# A nanobody against a DUF3572 family protein

The surface this nanobody covers on its target, a DUF3572 family protein, combines a helical face, the short loops beside it and a long stretch near the C-terminus. The structures and outcomes described here were computed rather than measured, with each design judged at its predicted interface.

Target sequence: MQQDQAEALAVQALAFIASDPELLPRFLSLTGIEADQIRQAAREPGFLAGVLQFILAHEPTLIRFSEETQTDPALVSRALNALPFGDNRYEQSI

Starting nanobody: QVQLQESGGGLVQAGGSLRLSCAASGNTSSIKIMGWYRQAPGKEREFVAGIRGSRTDYADSVKGRFTISRDNAKNTVYLQMNSLKPEDTAVYYCAASNEFGFWGYWGQGTQVTVSS

Structure prediction before any mutation:
Amino acid sequence: MQQDQAEALAVQALAFIASDPELLPRFLSLTGIEADQIRQAAREPGFLAGVLQFILAHEPTLIRFSEETQTDPALVSRALNALPFGDNRYEQSI
Amino acid sequence: QVQLQESGGGLVQAGGSLRLSCAASGNTSSIKIMGWYRQAPGKEREFVAGIRGSRTDYADSVKGRFTISRDNAKNTVYLQMNSLKPEDTAVYYCAASNEFGFWGYWGQGTQVTVSS
């Protein structure tokens, strides 16, 4: 998967979160940002990968995202790996 | 609490080299990405380099001249800065992000000054 395709999917996932009255507050709490700062935060490296990690962290959320956007759940995982800082499988503590 | 402690800043002539270090201590289990930002006078803070596992990323302006590396045993990241230019003059901040891309942990900054 090319990085620009992965970025587009992550932006779509961000919009999905932003439109959901339960997901958006949880996302903001985990990220520590205010709602009006999301556009600026999206310019920071790792943020878009973090959006996909948020989706992937909760299977019911992933399934709902996949159904609403007609996106294969496996594509979400591949998109994560194509983004800057997206590979977390063998992350050591730091 | 997480503490990030920078070291290695200073004054260097153009073309020279410096190596910055950042040690992370405290409850570091939430830290997934470590890296460096810099802020020159009158400019916005900008990303310089970051590392997560084996993956690295660099700002275009430093690519090929700066190298980020990590010593996992010491919870320490390094920024090797070569071929320094006067435009590299800035306060350099160690920063860390959780797994969601939130850069919420910051050091105090270390001054790097590159003279012509």
């Amino acid at each position: 998967m090319q990085q620009d395709q992965a970025e587009a999917l992550a932006v779509q996932a961000l919009a999905f979160i932003a439109s959901d009255p339960e997901l958006l507050p949880r996302f903001l709490s985990l990220t520590g940002i205010e709602a009006d700062q999301i556009r600026q935060a999206a310019r920071e490296p790792g943020f878009l990968a973090g959006v996909l990690q948020f989706i992937l962290a909760h299977e019911p959320t992933l399934i709902r995202f996949s159904e609403e956007t007609q996106t294969d759940p496996a594509l979400v995982s591949r998109a994560l790996n194509a983004l800057p800082f997206g590979d977390n499988r063998y992350e050591q503590s730091i | 609490q997480v503490q990030l402690q920078e070291s290695g800043g200073g004054l260097v002539q153009a073309g020279g080299s410096l190596r910055l270090s950042c040690a992370a201590s405290g409850n570091t289990s939430s830290i997934k990405i470590m890296g460096w930002y810099r802020q020159a006078p009158g400019k916005e803070r900008e990303f310089v380099a970051g590392i997560r596992g084996s993956r690295t990323d660099y700002a275009d302006s430093v690519k090929g001249r700066f190298t980020i590396s990590r010593d996992n045993a010491k919870n320490t990241v390094y920024l090797q800065m070569n071929s320094l230019k006067p435009e590299d003059t800035a306060v350099y901040y160690c920063a860390a992000s959780n797994e969601f891309g939130f850069w919420g942990y910051w050091g105090q900054g270390t001054q790097v000054t590159v003279s012509s």

Numbering runs sequentially along each chain, not by an antibody scheme. Mutated residues belong to the binder, and the residues they touch belong to the target. Each design was built on the best design so far and compared with it.

## CDR3 and the helical face

The first design changed Gly101 to Asn in CDR3, where the glycine only grazed target Gly46 and Phe47. The variant was predicted to perform worse than the starting nanobody. It could not be docked reliably, so contacts offered no explanation.

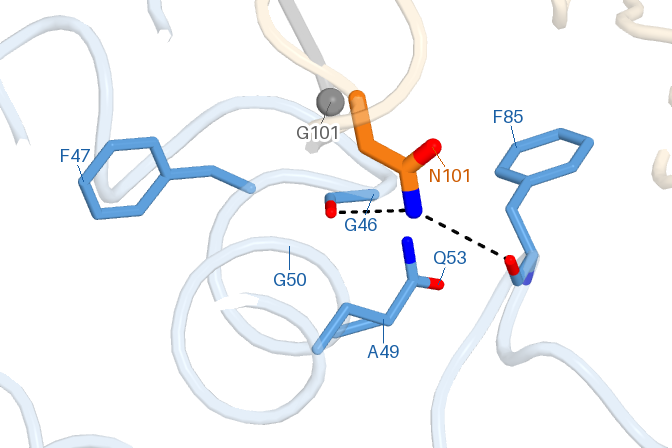
Gly101 to Asn near target Gly46 and Phe85, with the old side chain gray, the new one orange and target residues blue. The close-ups each come from a single predicted structure, whose polar contacts are dashed; the description keeps to bonds found in a majority of the models.

The next design combined Arg55 to Thr in CDR2 with Phe100 to Leu and Trp103 to Tyr. Arg55 had hydrogen-bonded to the backbone of Asn81 and Leu83, and Trp103 to that of Pro45. Phe100 had rested against target Leu30, Thr31, Gly50, Gln53 and Phe54. Together, the mutations appeared to disfavor predicted binding strongly. No dependable pose emerged, perhaps because all three side chains had shrunk.

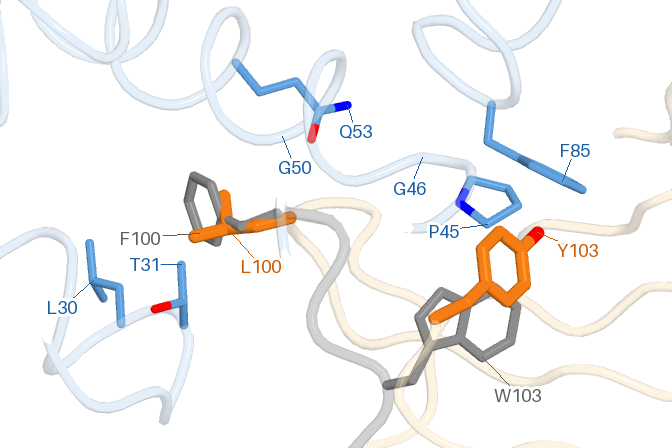
Phe100 to Leu and Trp103 to Tyr beside target Leu30, Thr31 and Pro45.

Asn98 to Asp, Glu99 to Pro and Gly104 to Arg followed. Asn98 had brushed Leu30, Glu99 had brushed target Gly50 and Gln53, and Gly104 had no lasting contact. The complex was predicted to form less readily. Its arrangement was uncertain, but adding a proline and removing a glycine may have restricted the loop's shape.

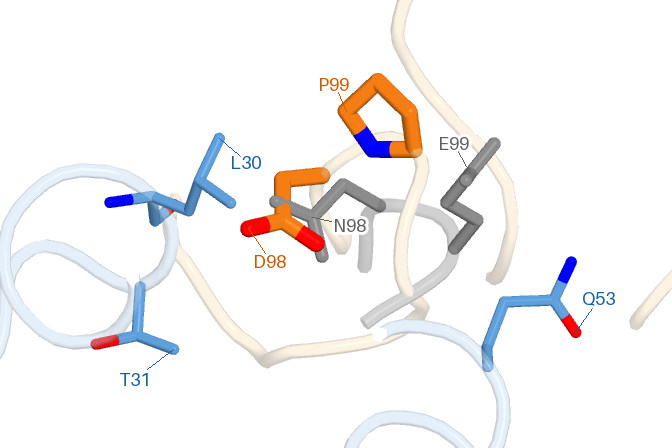
Glu99 to Pro and Asn98 to Asp near target Leu30, Thr31 and Gln53.

Another design joined Gly50 to Phe, in CDR2 at the edge of target Phe85, with Phe100 to Gln and Phe102 to His. Phe100 had covered the helical face, and Phe102 had lain against target Thr31, Gly32 and Ile33. This variant performed far worse in the prediction and had no trustworthy pose. Polar replacements may have suited the largely nonpolar patch poorly, although crowding at binder position 50 could also have contributed.

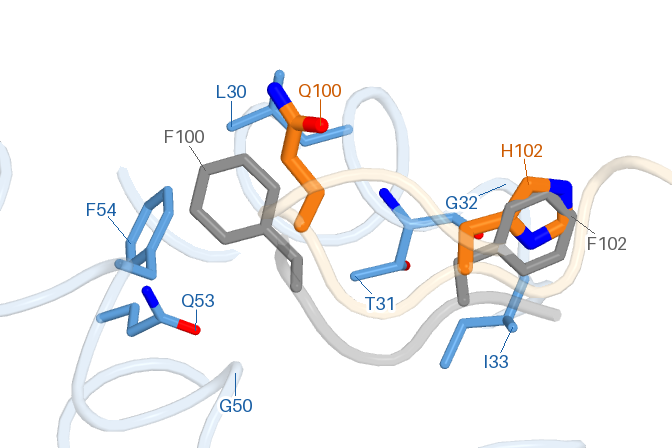
Phe100 to Gln and Phe102 to His, laid onto the earlier design's pose, near target Leu30, Ile33 and Phe54.

## CDR1, CDR2 and the C-terminal stretch

Ile31 to Thr in CDR1, Arg52 to Trp in CDR2 and Asn98 to Ile came together. Ile31 had touched Ile94, and Asn98 had skimmed Leu30. Arg52 had packed against Phe85, hydrogen-bonded to its backbone and to Gln53, and formed a salt bridge with Glu91. The combination appeared to disfavor predicted binding sharply. Without a reliable pose, the loss could not be traced to any one mutation.

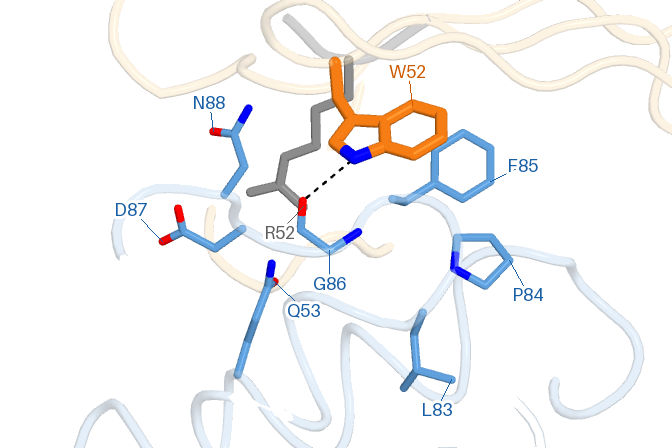
Arg52 to Trp beside target Gln53, Phe85 and Gly86.

Thr28 to Val removed a hydroxyl from a CDR1 residue that scarcely reached Ile94. The modelled complex formed about as readily as before. Valine made no persistent contact, suggesting that this position lay at the margin of the interface.

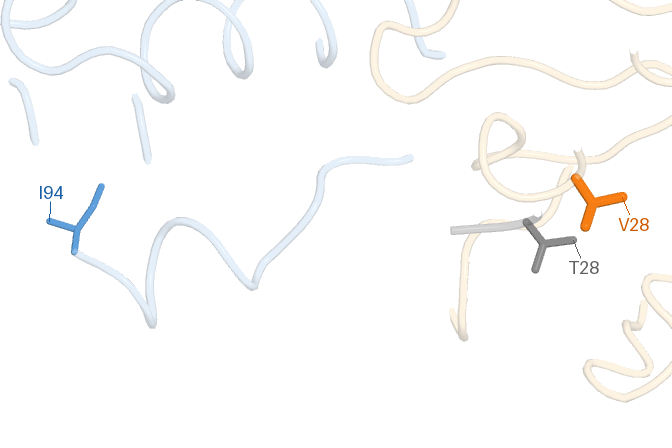
Thr28 to Val near target Ile94.

Arg52 to Tyr replaced the arginine that linked Gln53, Phe85 and Glu91. The variant was predicted to perform on par with the starting nanobody. Tyrosine kept the Phe85 packing but lost the polar links. Binder Lys32 now hydrogen-bonded to Gln53 and the Phe85 backbone, which may have compensated.

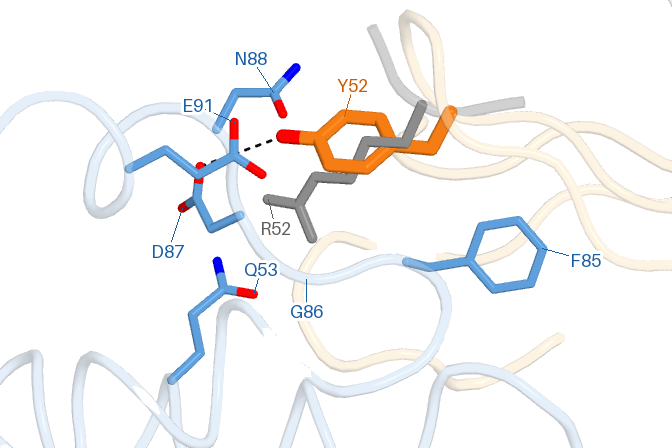
Arg52 to Tyr among target Gln53, Phe85 and Glu91.

Asp57 to Thr removed a charge from a CDR2 residue lying against Phe85. Taken on its own, the mutation appeared neutral for predicted binding. Threonine kept the contact, so the negative charge seemed dispensable.

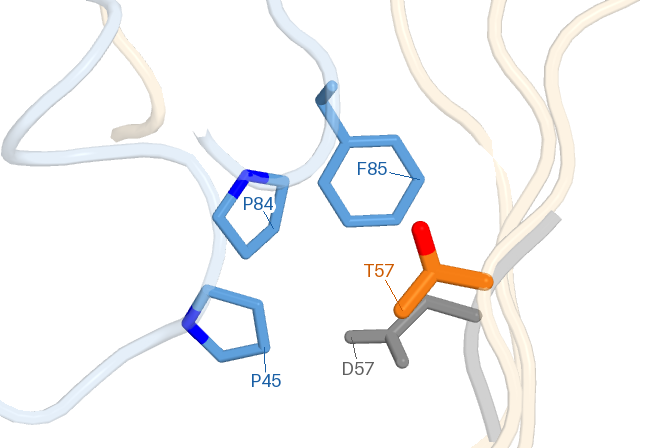
Asp57 to Thr beside target Pro84 and Phe85.

Thr28 to Met placed a longer side chain at the position that grazed Ile94. The complex was expected to form about as readily. Like valine, methionine found no steady partner, and binder Phe102 lost its contact with Thr31 at no evident cost. The starting nanobody remained the best design so far.

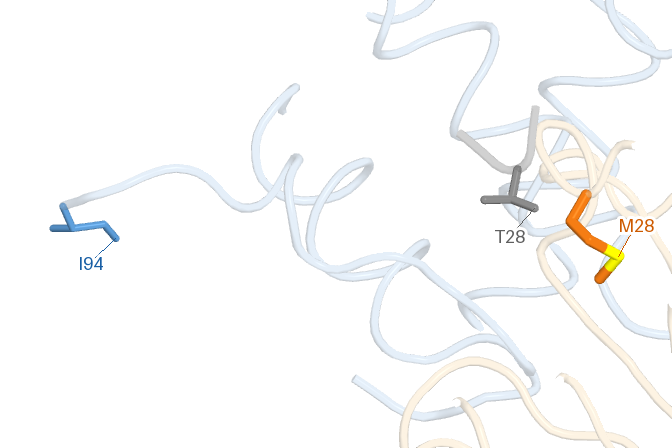
Thr28 to Met near target Ile94.

## Beside Leu30 and the Phe85 loop

Asn98 to His put a ring where asparagine had lightly touched Leu30. The variant was predicted to perform far worse and could not be placed with confidence. So light a contact did not explain the loss, and the asparagine may have helped shape CDR3.

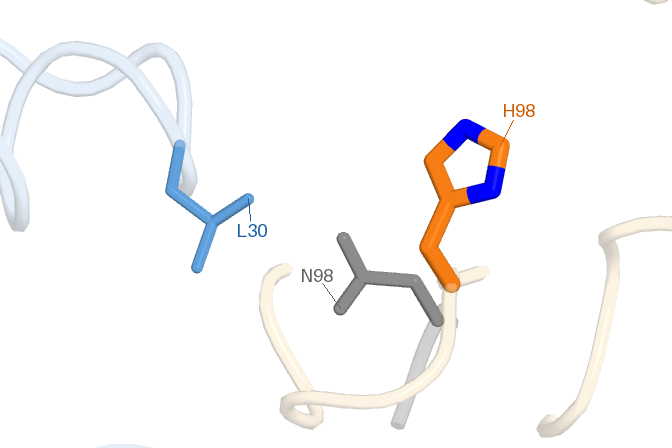
Asn98 to His near target Leu30.

Asp57 to Glu lengthened the side chain against Phe85 while keeping its charge. On its own, the mutation appeared to favor predicted binding. Glutamate touched Pro84 as well as Phe85, so the extra methylene probably helped it cover more of the loop. This became the best design so far.

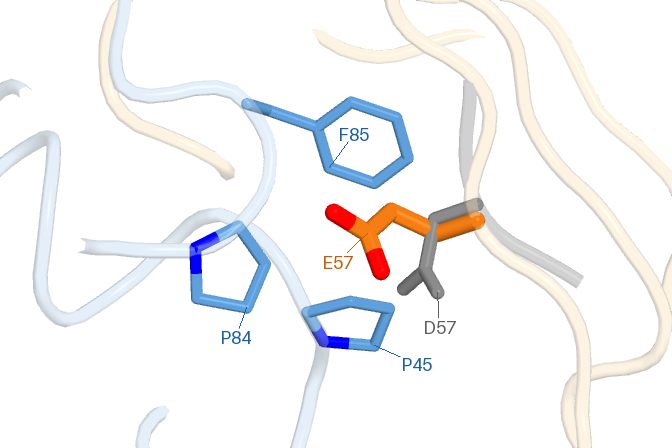
Asp57 to Glu beside target Pro84 and Phe85.

The next design added Arg52 to Trp, Gly53 to Tyr and Gly101 to Asn. Arg52 had engaged Gln53 and Phe85, Gly53 had no steady partner, and Gly101 had skimmed target Pro45, Gly46 and Phe47. The complex was predicted to form more readily, and all three mutations were carried forward with Glu57.

The pose shifted. Trp52 packed against Phe85 and hydrogen-bonded to the Gly86 backbone, while Tyr53 lay against Asp87. Asn101 hydrogen-bonded to the backbones of Gly46 and Phe85, bridging two target loops. Binder Lys32 gained a salt bridge with Asp87, although Glu57 lost Pro84 and Phe100 lost target Gly50. No single mutation could take the credit. Asn101 had fared worse alone and Trp52 had appeared in an unfavorable combination, so their value probably depended on context.

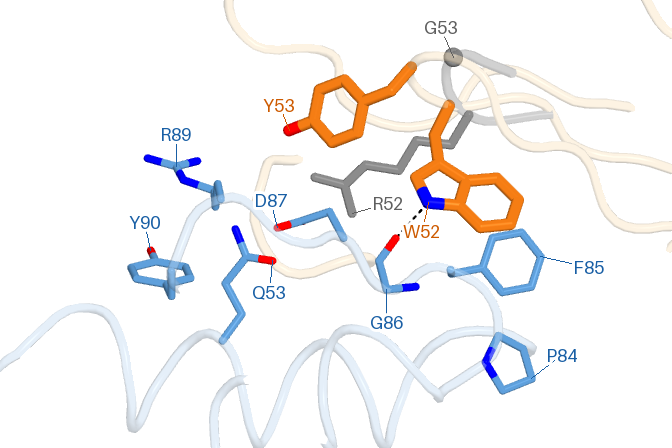
Arg52 to Trp and Gly53 to Tyr beside target Phe85, Gly86 and Asp87.

## Across the helical face and its neighboring loops

Arg55 to Ser, Asn98 to Glu and Phe100 to Pro were then combined. Arg55 had engaged Asn81, Gly86 and Asp87, Asn98 now hydrogen-bonded to the Thr31 backbone, and Phe100 had covered the helical face. The variant was predicted to perform far worse than the best design so far. No reliable pose was found, plausibly because both sides of the interface had been disturbed at once.

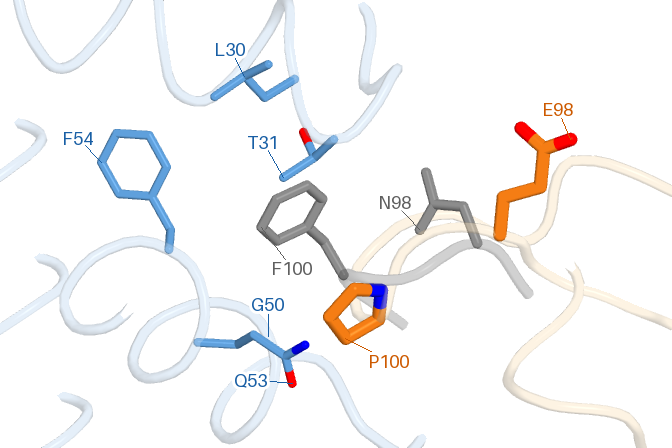
Phe100 to Pro and Asn98 to Glu, laid onto the earlier design's pose, near target Leu30, Thr31 and Phe54.

Gly50 to Ala, Trp52 to Phe and Phe102 to Ile came next. The glycine had no stable contact, Trp52 had engaged Phe85 and Gly86, and Phe102 had spanned target Thr31 to Ile33. Together, they appeared to disfavor predicted binding heavily. Ala50 and Phe52 both touched Phe85, but phenylalanine lacked the indole NH and lost the Gly86 hydrogen bond. Ile102 kept target Ile33 and reached target Phe47, leaving Thr31 and Gly32. Binder Lys32 and Tyr53 also lost Asp87, and the new packing apparently could not compensate.

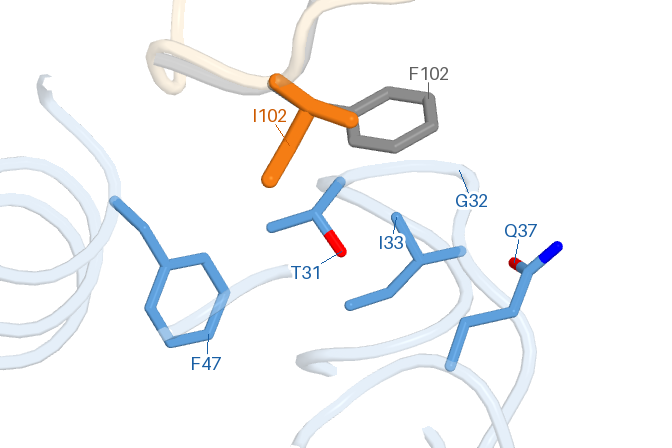
Phe102 to Ile near target Thr31, Ile33 and Phe47.

Another design combined Ile33 to Asn in CDR1, Arg55 to Ser and Phe102 to Tyr. Binder Ile33 had packed against Phe85, Arg55 had reached Asn81, Gly86 and Asp87, and Phe102 had covered target Thr31 to Ile33. The modelled complex formed far less readily. Asn33 and Ser55 made no lasting contacts, Tyr102 traded Thr31 and Gly32 for Ala41, and the salt bridge from binder Lys32 disappeared. A looser hold on the Phe85 loop was a plausible cause.

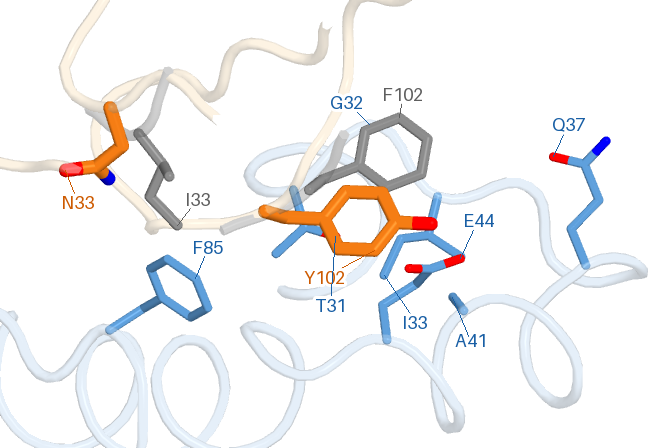
Phe102 to Tyr and Ile33 to Asn near target Ile33, Ala41 and Phe85.

## Around Phe85 and Gly46

Glu57 to Tyr introduced a ring where glutamate had lain against Phe85. The variant was predicted to perform far worse. Tyrosine touched Pro84 and Phe85 and hydrogen-bonded to the Phe85 backbone, but binder Trp52, Tyr53 and Arg55 lost their respective links to Gly86, Asp87 and Asn81. The bulky ring seemed to gain its contacts at the expense of the rest of CDR2.

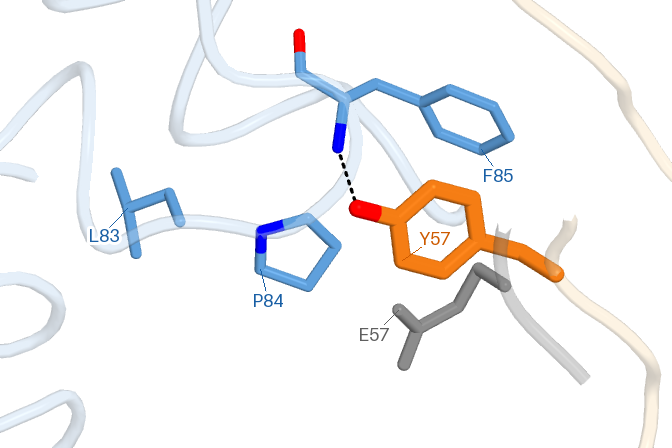
Glu57 to Tyr beside target Leu83, Pro84 and Phe85.

Ile33 to Trp, Glu57 to Trp and Asn98 to Tyr enlarged two residues touching Phe85 and one bonded to the Thr31 backbone. The set appeared to disfavor predicted binding strongly. The pose was unresolved, but crowding would fit the earlier results with rings at positions 57 and 98.

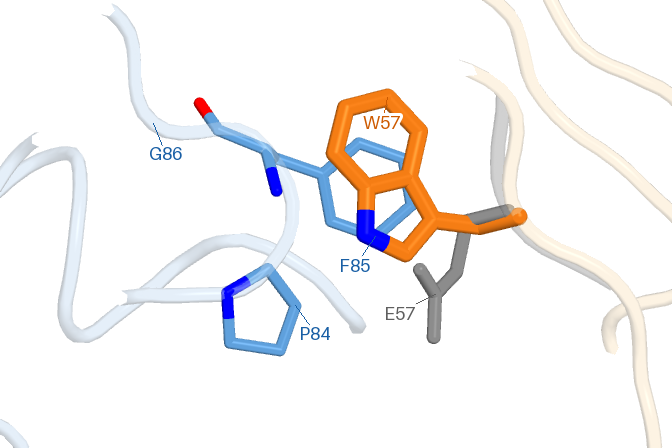
Glu57 to Trp, laid onto the earlier design's pose, near target Pro84, Phe85 and Gly86.

Asn101 to Val replaced the amide that bridged the Gly46 and Phe85 backbones. The complex was predicted to form far less readily. Valine kept only the packing against target Gly50, while binder Lys32 and Asn98 also lost backbone hydrogen bonds. In this setting the amide probably helped organize the interface, as a nonpolar side chain could not.

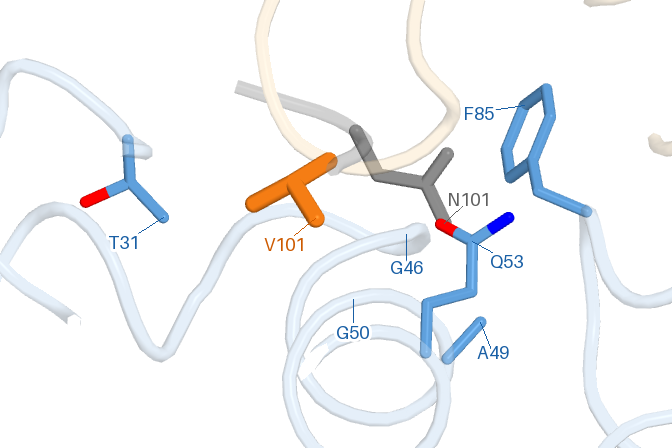
Asn101 to Val between target Gly46, Gly50 and Phe85.

## What the target wants from a binder

The best design overall carried Arg52 to Trp, Gly53 to Tyr, Asp57 to Glu and Gly101 to Asn. It was predicted to perform far better than the starting nanobody, with moderate confidence in its modelled interface.

Final nanobody: QVQLQESGGGLVQAGGSLRLSCAASGNTSSIKIMGWYRQAPGKEREFVAGIWYSRTEYADSVKGRFTISRDNAKNTVYLQMNSLKPEDTAVYYCAASNEFNFWGYWGQGTQVTVSS

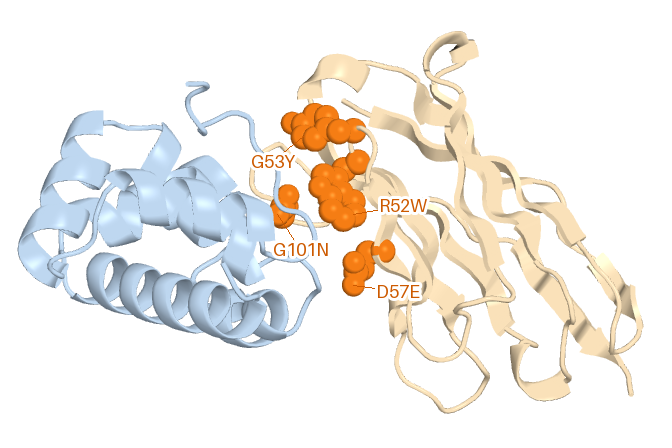
The whole final complex, with the target pale blue, the binder pale orange and side chains that differ from the start as orange spheres.

The predictions favored surrounding target Phe85 with the nonpolar binder side chains Ile33, Phe47, Trp52 and Trp103, with a flexible glutamate alongside at 57. They favored hydrogen-bond donors for the loop's exposed backbone, supplied by binder Lys32, Trp52, Arg55 and Asn101, the last together with the remodelled CDR2. Target Asp87 was met by the positive charges of Lys32 and Arg55 and the ring of Tyr53.

On the helical side, the predictions favored keeping Asn98 and the phenylalanines at 100 and 102, although those rings were only ever replaced alongside other mutations. Position 28 tolerated both replacements tried. The changes to avoid were rings at 57 or 98, valine in place of the bridging Asn101, and combinations that shortened Arg55 or replaced the CDR3 aromatics.